Side-chain swaps in a nanobody against a Stigmatella lipocalin-like protein

The target was the lipocalin-like domain-containing protein from Stigmatella.

Target sequence: MMSMRSTLLSSSLAWVCCAALLATGCGDDESETPSSPPPSELKGDWKYGTASFTNFFGDQGEYIGSGGGTAVYFDFNEDGTFKQQVYFNIRNGYCVTQSWTEMTGTATFDATTFTTYVTKGRYKASDTCNSSFNFDRSMTEQERKTNSSAHLWTIGKNEINPDDPKTYLKIRKSPSQAWDYFLRP

Starting nanobody, numbered sequentially rather than by an antibody scheme: EVQLVESGGGLVQPGGSLRLSCAASGFPFGFISMSWVRQAPGKGLEWVATIYGNTGSTDYVDSVKGRFTISRDNAKKSLYLQMNSLRAEDTAVYYCAATPFSGAPPLEGLLYRGQGTLVTVSS

Backbone model:
Amino acid sequence: MMSMRSTLLSSSLAWVCCAALLATGCGDDESETPSSPPPSELKGDWKYGTASFTNFFGDQGEYIGSGGGTAVYFDFNEDGTFKQQVYFNIRNGYCVTQSWTEMTGTATFDATTFTTYVTKGRYKASDTCNSSFNFDRSMTEQERKTNSSAHLWTIGKNEINPDDPKTYLKIRKSPSQAWDYFLRP
Amino acid sequence: EVQLVESGGGLVQPGGSLRLSCAASGFPFGFISMSWVRQAPGKGLEWVATIYGNTGSTDYVDSVKGRFTISRDNAKKSLYLQMNSLRAEDTAVYYCAATPFSGAPPLEGLLYRGQGTLVTVSS
Repeated sequence: MMSMRSTLLSSSLAWVCCAALLATGCGDDESETPSSPPPSELKGDWKYGTASFTNFFGDQGEYIGSGGGTAVYFDFNEDGTFKQQVYFNIRNGYCVTQSWTEMTGTATFDATTFTTYVTKGRYKASDTCNSSFNFDRSMTEQERKTNSSAHLWTIGKNEINPDDPKTYLKIRKSPSQAWDYFLRP
Repeated sequence: EVQLVESGGGLVQPGGSLRLSCAASGFPFGFISMSWVRQAPGKGLEWVATIYGNTGSTDYVDSVKGRFTISRDNAKKSLYLQMNSLRAEDTAVYYCAATPFSGAPPLEGLLYRGQGTLVTVSS
């Protein structure tokens, strides 16, 4: 009958191996938000409006529009992430008001709908006449949830001006609403 | 150009009703939350109501709940405030506002407002 005394050291090594395997399993980070690749026709950048974002959030808080304007920007990445920006710039006499929202996260897509799930967001505003409007801060968790939403979409022509030959991404919140028209930048 | 033009204010007796309208242009109206705010004589701005662009949900300051109704017509790019059971403390200039910071506290995003429309509730 062979002695089984070598098992004590094996038990200690097996315990360390089991702990390492458990640690490996405990390191499994699941995404909390749904993600899927965009349809090929939807992938990439889309813009509504004429305002530029290029220097809005420079280190010195640079004013980056030459006049009044708005823009809404979407970027749908192949990995199922997205970026959205909303920008307002208005000149009212001496006063210049700017606001900017930036959101990133994941998105899911079907033939008629895309849904955004915001995981990071930032609000920034400035007003040259009323400094009580000035701020720059991250979205709270509740604000990220509120900004997460579904959109109806289609690719097509301008329904307002049938002579317009361009192809647009058209987005709206419900079938009863007018389309918002986006172009490739 | 962003433009907001309010209308529908006037003189009304306590218990009366008014409907305010706001014509909006120059932005993607369906994406942007819209609010009514008011300023009573000698007071600061007070948030009244919001209709959210992302969900269409509504929210109201407690003092107007059950009396005021905010609504929007995205095809007409118009915002409305139906005000019923008006009280003297509702006397104010009412402003339509674009509040592009969806989900933020309403006054934090009050960057684009019209000239206002005066509501006077006088007994």

All structures and binding effects described here were predicted by computer, not measured in a lab.

1. Thr55Ser in CDR2 was paired with Leu110Ile in CDR3. The predicted effect was positive, and this variant became the working design. The starting nanobody had no reliable placement on the target, so there were no old contacts to compare. In the new complex, binder Ser55 only grazed target Ser149, and binder Ile110 made no consistent contact. These contacts did not explain the gain, and the step could not separate the swaps.

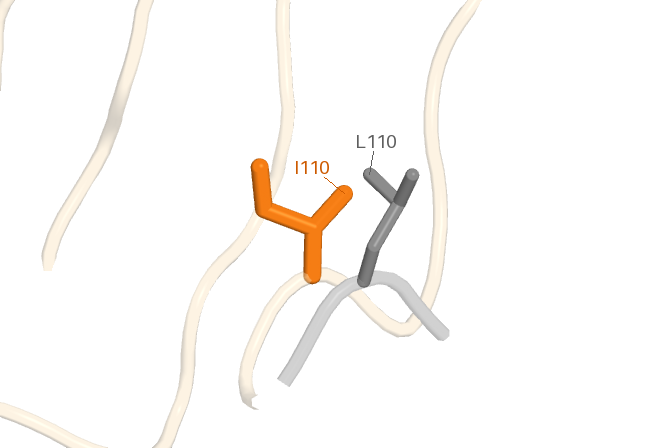
Leu110Ile, with the old side chain gray and the new one orange; target residues, blue in the close-ups, are too distant to be drawn here. Throughout, dashed lines are the polar contacts of just the one model drawn; the text follows the consensus of the predictions, so the two can differ.

2. Phe31Arg in CDR1 came with Ser102His in CDR3. The variant scored far below the working design and was dropped. Binder Phe31 had nestled among target Val72, Phe74, His151, Ile171, Asp180 and Phe182, a largely hydrophobic patch on the strands. Binder Ser102 had hydrogen-bonded to target Asn147 and, through its backbone, to target Tyr123. Afterwards the nanobody could not be placed with confidence. Burying a charged arginine in that patch was a plausible cause, though either swap could have contributed.

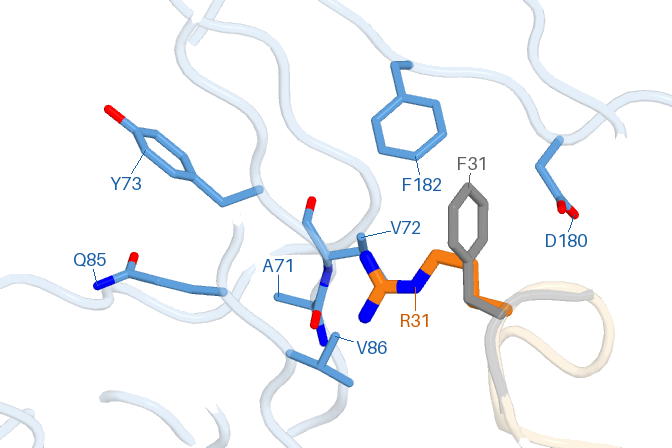
Phe31Arg laid onto the earlier design's pose, with target residues including Val72, Val86, Asp180 and Phe182.

3. Ser55Tyr was combined with Ser102His. The predicted effect was about neutral, and the working design was kept. Binder Tyr55 lay against target Lys173, while binder His102 rested on target Thr146 and made backbone hydrogen bonds to target Tyr123 and Asn147. The nanobody also shifted: its Phe27 reached target Ile90, its Tyr112 bonded to target Thr97, its Phe31 traded target Phe74 for Tyr48, and its Pro28 left target Tyr48 and Val72. Gains and losses apparently balanced. The tolerance of histidine here pointed to arginine as the problem in step 2.

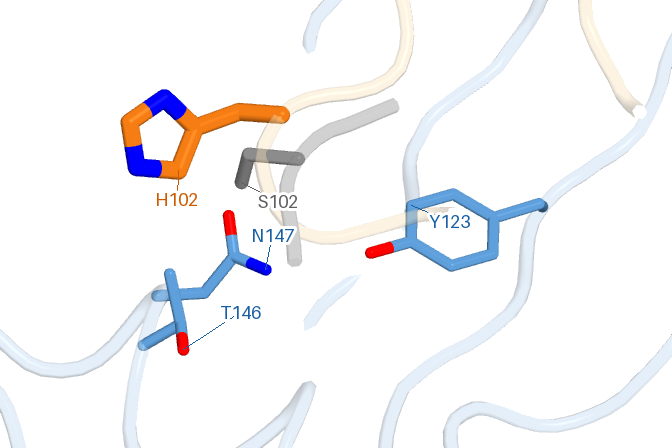
Ser102His with target Tyr123, Thr146 and Asn147.

4. Phe31His was tried alone. The modelled interface deteriorated sharply, so phenylalanine stayed. The packing around target Val72, Phe74 and Phe182 gave way to a complex with no dependable arrangement. Histidine retains a flat ring but is smaller and more polar, which suggested that this patch needed a hydrophobic surface as well as a ring shape.

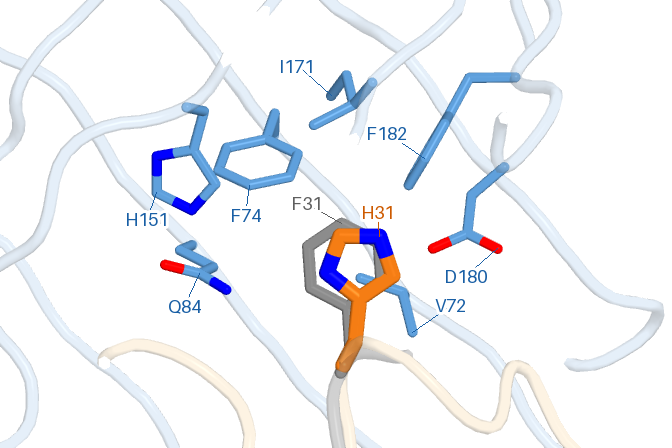
Phe31His with target residues including Val72, Phe74, His151, Ile171 and Phe182.

5. Ser102Ala and Ala104Gly were made together in CDR3. The pair scored about level with the working design and was not adopted. Binder Ser102 had bonded to target Tyr123 and Asn147, and binder Ala104 had brushed target Arg137 and Glu143. Neither replacement kept a lasting contact, and binder Asn54 also lost a hydrogen bond and packing with target Asn147. Those interactions therefore seemed dispensable in this setting.

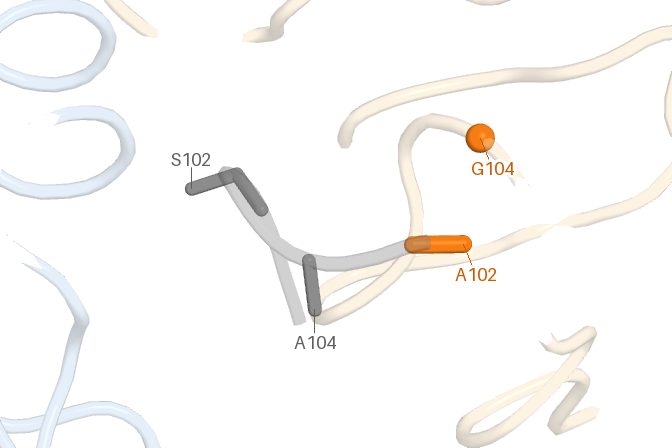
Ser102Ala and Ala104Gly, with the old binder laid onto the new pose and no target residue near enough to draw.

6. Pro28Ile and Phe31Leu both altered CDR1. By the model, the variant was far less likely to bind, and it was set aside. Binder Pro28 had sat against target Tyr48 and Val72, beside the patch occupied by binder Phe31. With both replaced, no convincing binding mode emerged. Leucine is hydrophobic but lacks phenylalanine's broad face, while removing proline frees the backbone, so either swap was a reasonable suspect.

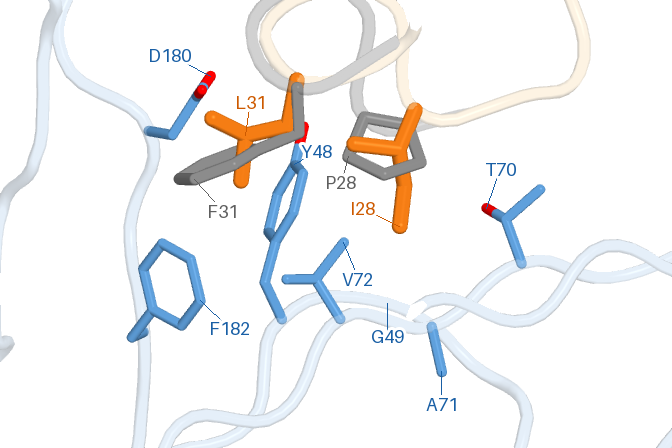
Pro28Ile and Phe31Leu with target residues including Tyr48, Thr70, Val72 and Phe182.

7. Asn54Gly in CDR2 accompanied Ala104Gly in CDR3. The predicted effect was strongly negative, and neither swap was kept. Binder Asn54 had packed against target Asn147 and hydrogen-bonded to its side chain and backbone, while its own backbone bonded to target Ser149 and Lys173. Binder Ala104 had been peripheral. The variant's placement was uncertain, perhaps because glycine at 54 removed the polar side chain and loosened the loop that presented those backbone groups.

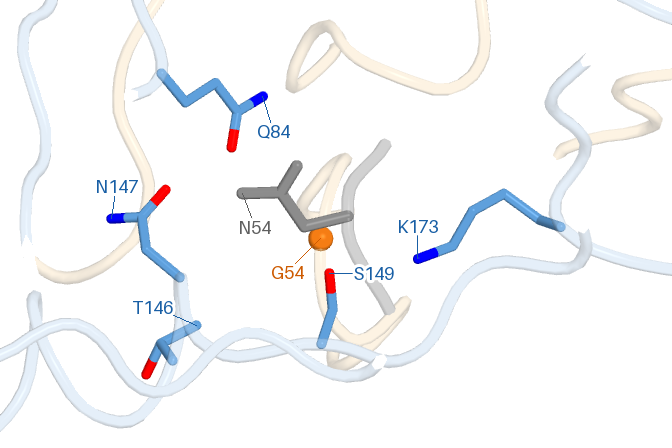
Asn54Gly with target Gln84, Thr146, Asn147, Ser149 and Lys173.

8. Ser55Ile in CDR2 was joined by Glu108Leu in CDR3. This variant scored far below the working design and was discarded. Binder Ser55 had only skimmed target Ser149, whereas binder Glu108 had formed a salt bridge with target Arg137. The new complex was too uncertain to give contacts. Leucine cannot form that charge pair, which offered one explanation, but the isoleucine could also have carried a cost.

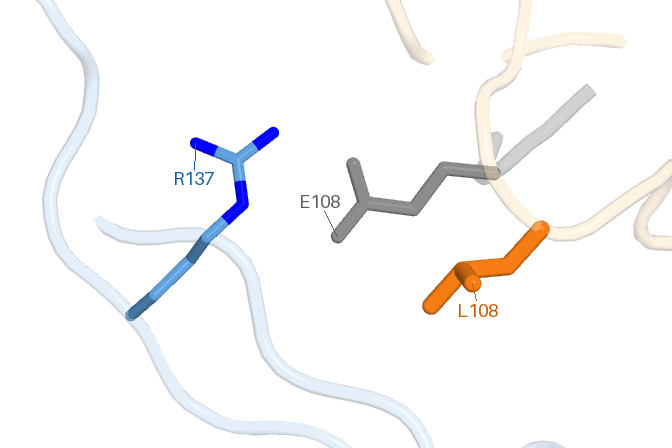
Glu108Leu laid onto the earlier design's pose, with target Arg137.

9. Asn54Gly was paired with Ser102Ala. The modelled interface deteriorated severely, leaving the working design unchanged. Both original residues had hydrogen-bonded to target Asn147, and without them the nanobody found no trustworthy position. Since Ser102Ala and Ala104Gly had been tolerated together in step 5, Asn54Gly was the likeliest cause both here and in step 7.

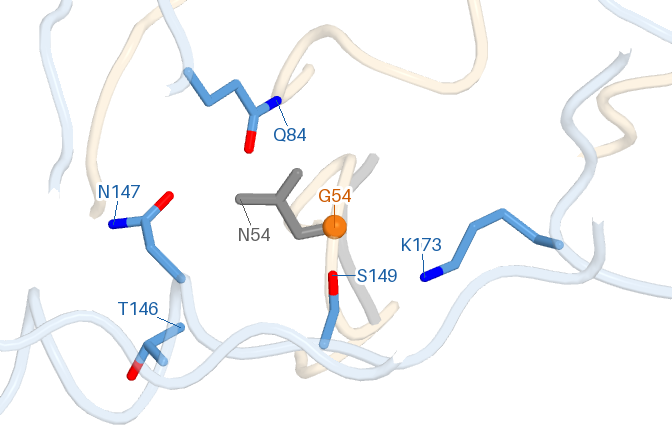
Asn54Gly beside target Asn147, with target Gln84, Thr146, Ser149 and Lys173 also drawn.

10. Ser55Ile was made on its own. Its predicted effect was negative, so serine was retained. Where serine had made only glancing contact, binder Ile55 packed against target Ser149 and formed a backbone hydrogen bond to target Lys173. The added contacts did not explain the decline, although a side chain branched at its beta carbon may have suited this loop poorly. The drop was smaller than in step 8, suggesting that Glu108Leu had done additional harm there.

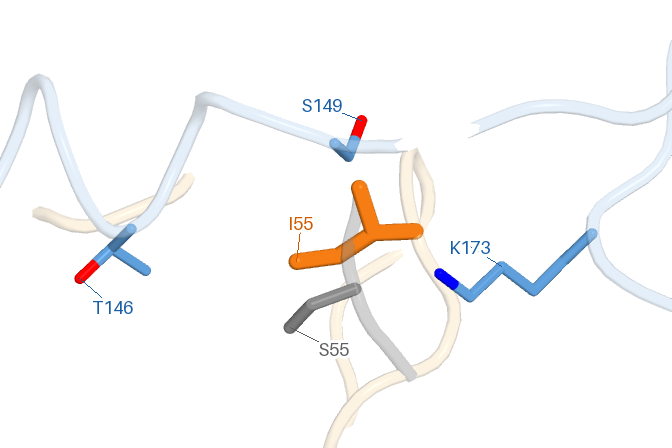
Ser55Ile with target Thr146, Ser149 and Lys173.

11. Pro28Ile was made on its own. The modelled interface improved, and the swap entered the working design. Proline had touched target Tyr48 and Val72, whereas isoleucine spread across target Tyr48, Gly49, Thr70 and Ala71. Binder framework residue Val2 also met target Ile90. This packing plausibly outweighed the losses, as binder Phe31 left target Ile171 and binder Asn54 gave up a hydrogen bond and packing with target Asn147. The result also implicated Phe31Leu in step 6.

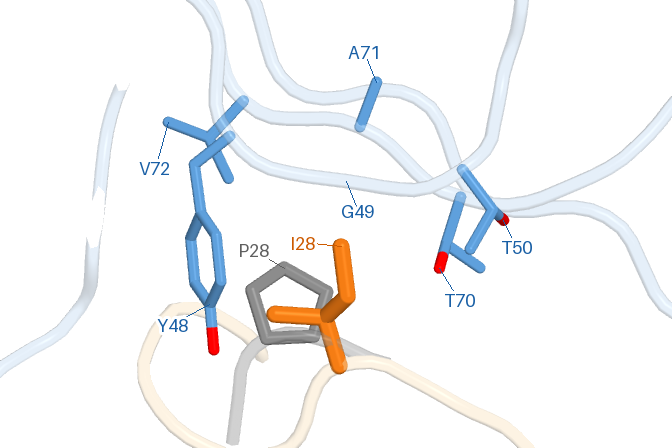
Pro28Ile with target Tyr48, Gly49, Thr50, Thr70, Ala71 and Val72.

12. Ser57Tyr changed CDR2. By the model, it made the nanobody less likely to bind, and it was not carried forward. Binder Ser57 had scarcely reached target Thr146. Tyrosine leaned on that residue, but binder Ser102 lost its backbone hydrogen bond to neighbouring target Asn147. The larger ring may have disturbed how CDR2 and CDR3 shared this helical stretch.

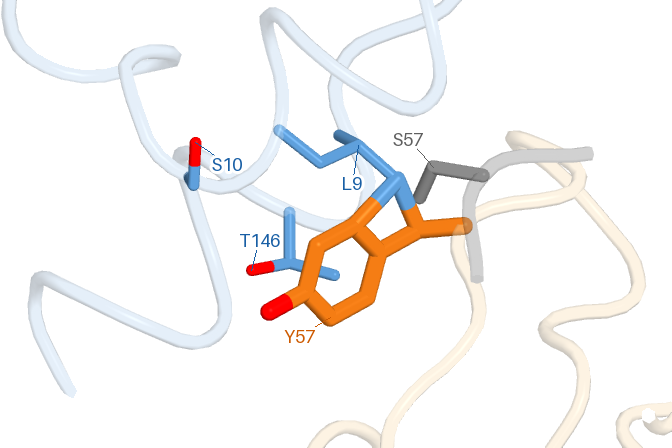
Ser57Tyr with target Leu9, Ser10 and Thr146.

13. Ser55Thr restored the starting residue at that position. The variant scored far below the working design, which kept serine. In the working design, binder Ser55 now hydrogen-bonded to the backbone of target Thr146. Threonine instead rested against target Ser149, and the backbone bond from binder Ser102 to target Asn147 disappeared. Threonine also has a hydroxyl, so its extra methyl was the likely obstacle, consistent with the result for beta-branched isoleucine. This suggested that Thr55Ser had mattered in step 1.

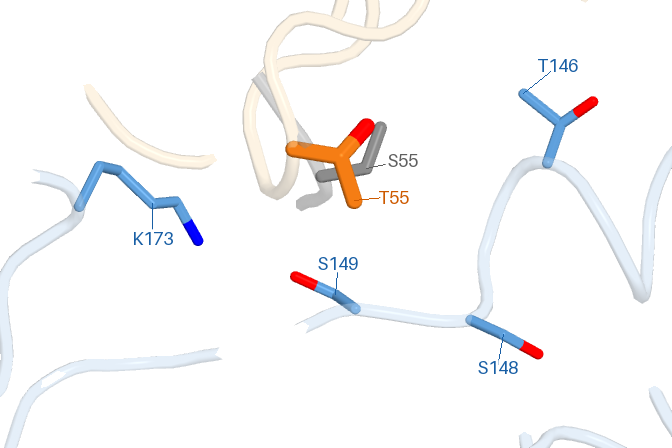
Ser55Thr with target Thr146, Ser148, Ser149 and Lys173.

14. Pro100Ile and Ser102Ala were combined in CDR3. The predicted effect was strongly positive, and both joined the working design. Binder Pro100 had lain against target Phe88, whereas Ile100 engaged the rings of target Tyr123 and Phe135. Binder Ala102 kept the backbone bond to target Tyr123, exchanged the one to target Asn147 for one to Thr146, and packed there too. Binder Phe101 moved from target Ser99 and Ala125 to Arg137, and binder Leu111 left target Thr97. Isoleucine's fit against aromatic side chains was a plausible source of the gain, but neither swap was tested alone.

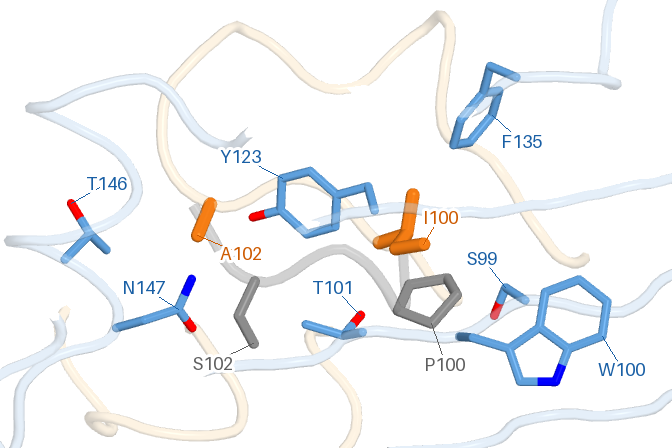
Pro100Ile and Ser102Ala with target residues including Tyr123, Phe135, Thr146 and Asn147.

15. Ser55Glu in CDR2 came with Ile110Phe in CDR3. The modelled interface deteriorated greatly, and the working design stood. Binder Ser55 had bonded to the backbone of target Thr146, and binder Ile110 had lightly touched target Phe133. The variant could not be reliably positioned. A long, charged side chain at 55 or extra bulk at 110 could each have been responsible.

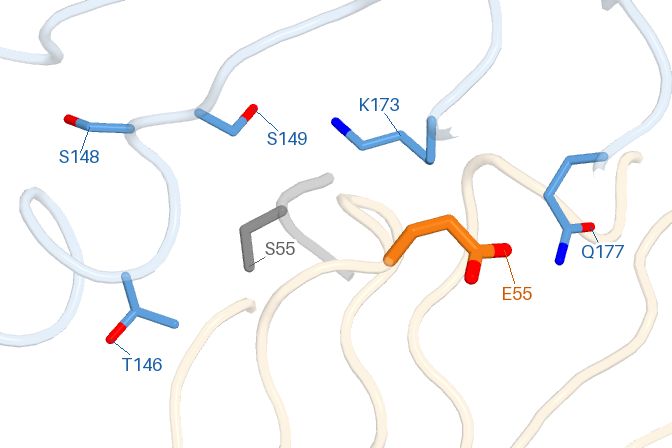
Ser55Glu laid onto the earlier design's pose, with target Thr146, Ser148, Ser149, Lys173 and Gln177.

The best design overall came from step 14 and carried Pro28Ile, Thr55Ser, Pro100Ile, Ser102Ala and Leu110Ile. It scored far above the start and had a confidently predicted interface.

Final sequence: EVQLVESGGGLVQPGGSLRLSCAASGFIFGFISMSWVRQAPGKGLEWVATIYGNSGSTDYVDSVKGRFTISRDNAKKSLYLQMNSLRAEDTAVYYCAATIFAGAPPLEGILYRGQGTLVTVSS

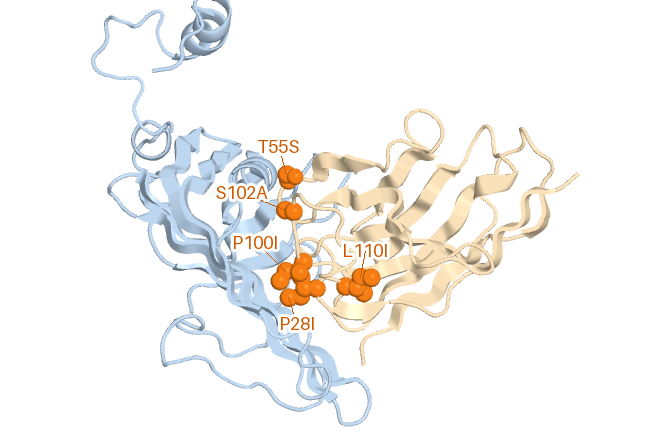
The whole final complex, with the target pale blue, the binder pale orange and the side chains that differ from the start as orange spheres.

Against this target, the predictions favored hydrophobic packing from CDR1 and CDR3, with hydrogen bonds from CDR2. In CDR1, that meant phenylalanine at 31 against target Val72, Phe74, Asp180 and Phe182, and isoleucine at 28 against target Tyr48, Thr70 and Ala71. In CDR3, they favored Ile100 together with Ala102, with binder Ile100 and Phe101 covering target Tyr123 and Phe135. Binder position 102 bonded through its backbone and appeared tolerant of different side chains. Binder Phe27, Ile32, Leu111 and Tyr112 added packing around target Phe88 and Ile90, though they, like Phe101, were never varied.

In CDR2, the predictions favored asparagine at 54, bonding to target Gln84, Asn147, Ser149 and Lys173, and a small serine at 55 that reached the backbone of target Thr146. Single swaps argued against histidine at binder position 31, beta-branched residues at 55 and tyrosine at 57. Paired swaps argued less directly against arginine or leucine at 31, glycine at 54, and Glu55 combined with Phe110. They also cautioned against leucine in place of binder Glu108, although its salt bridge was not among the final contacts.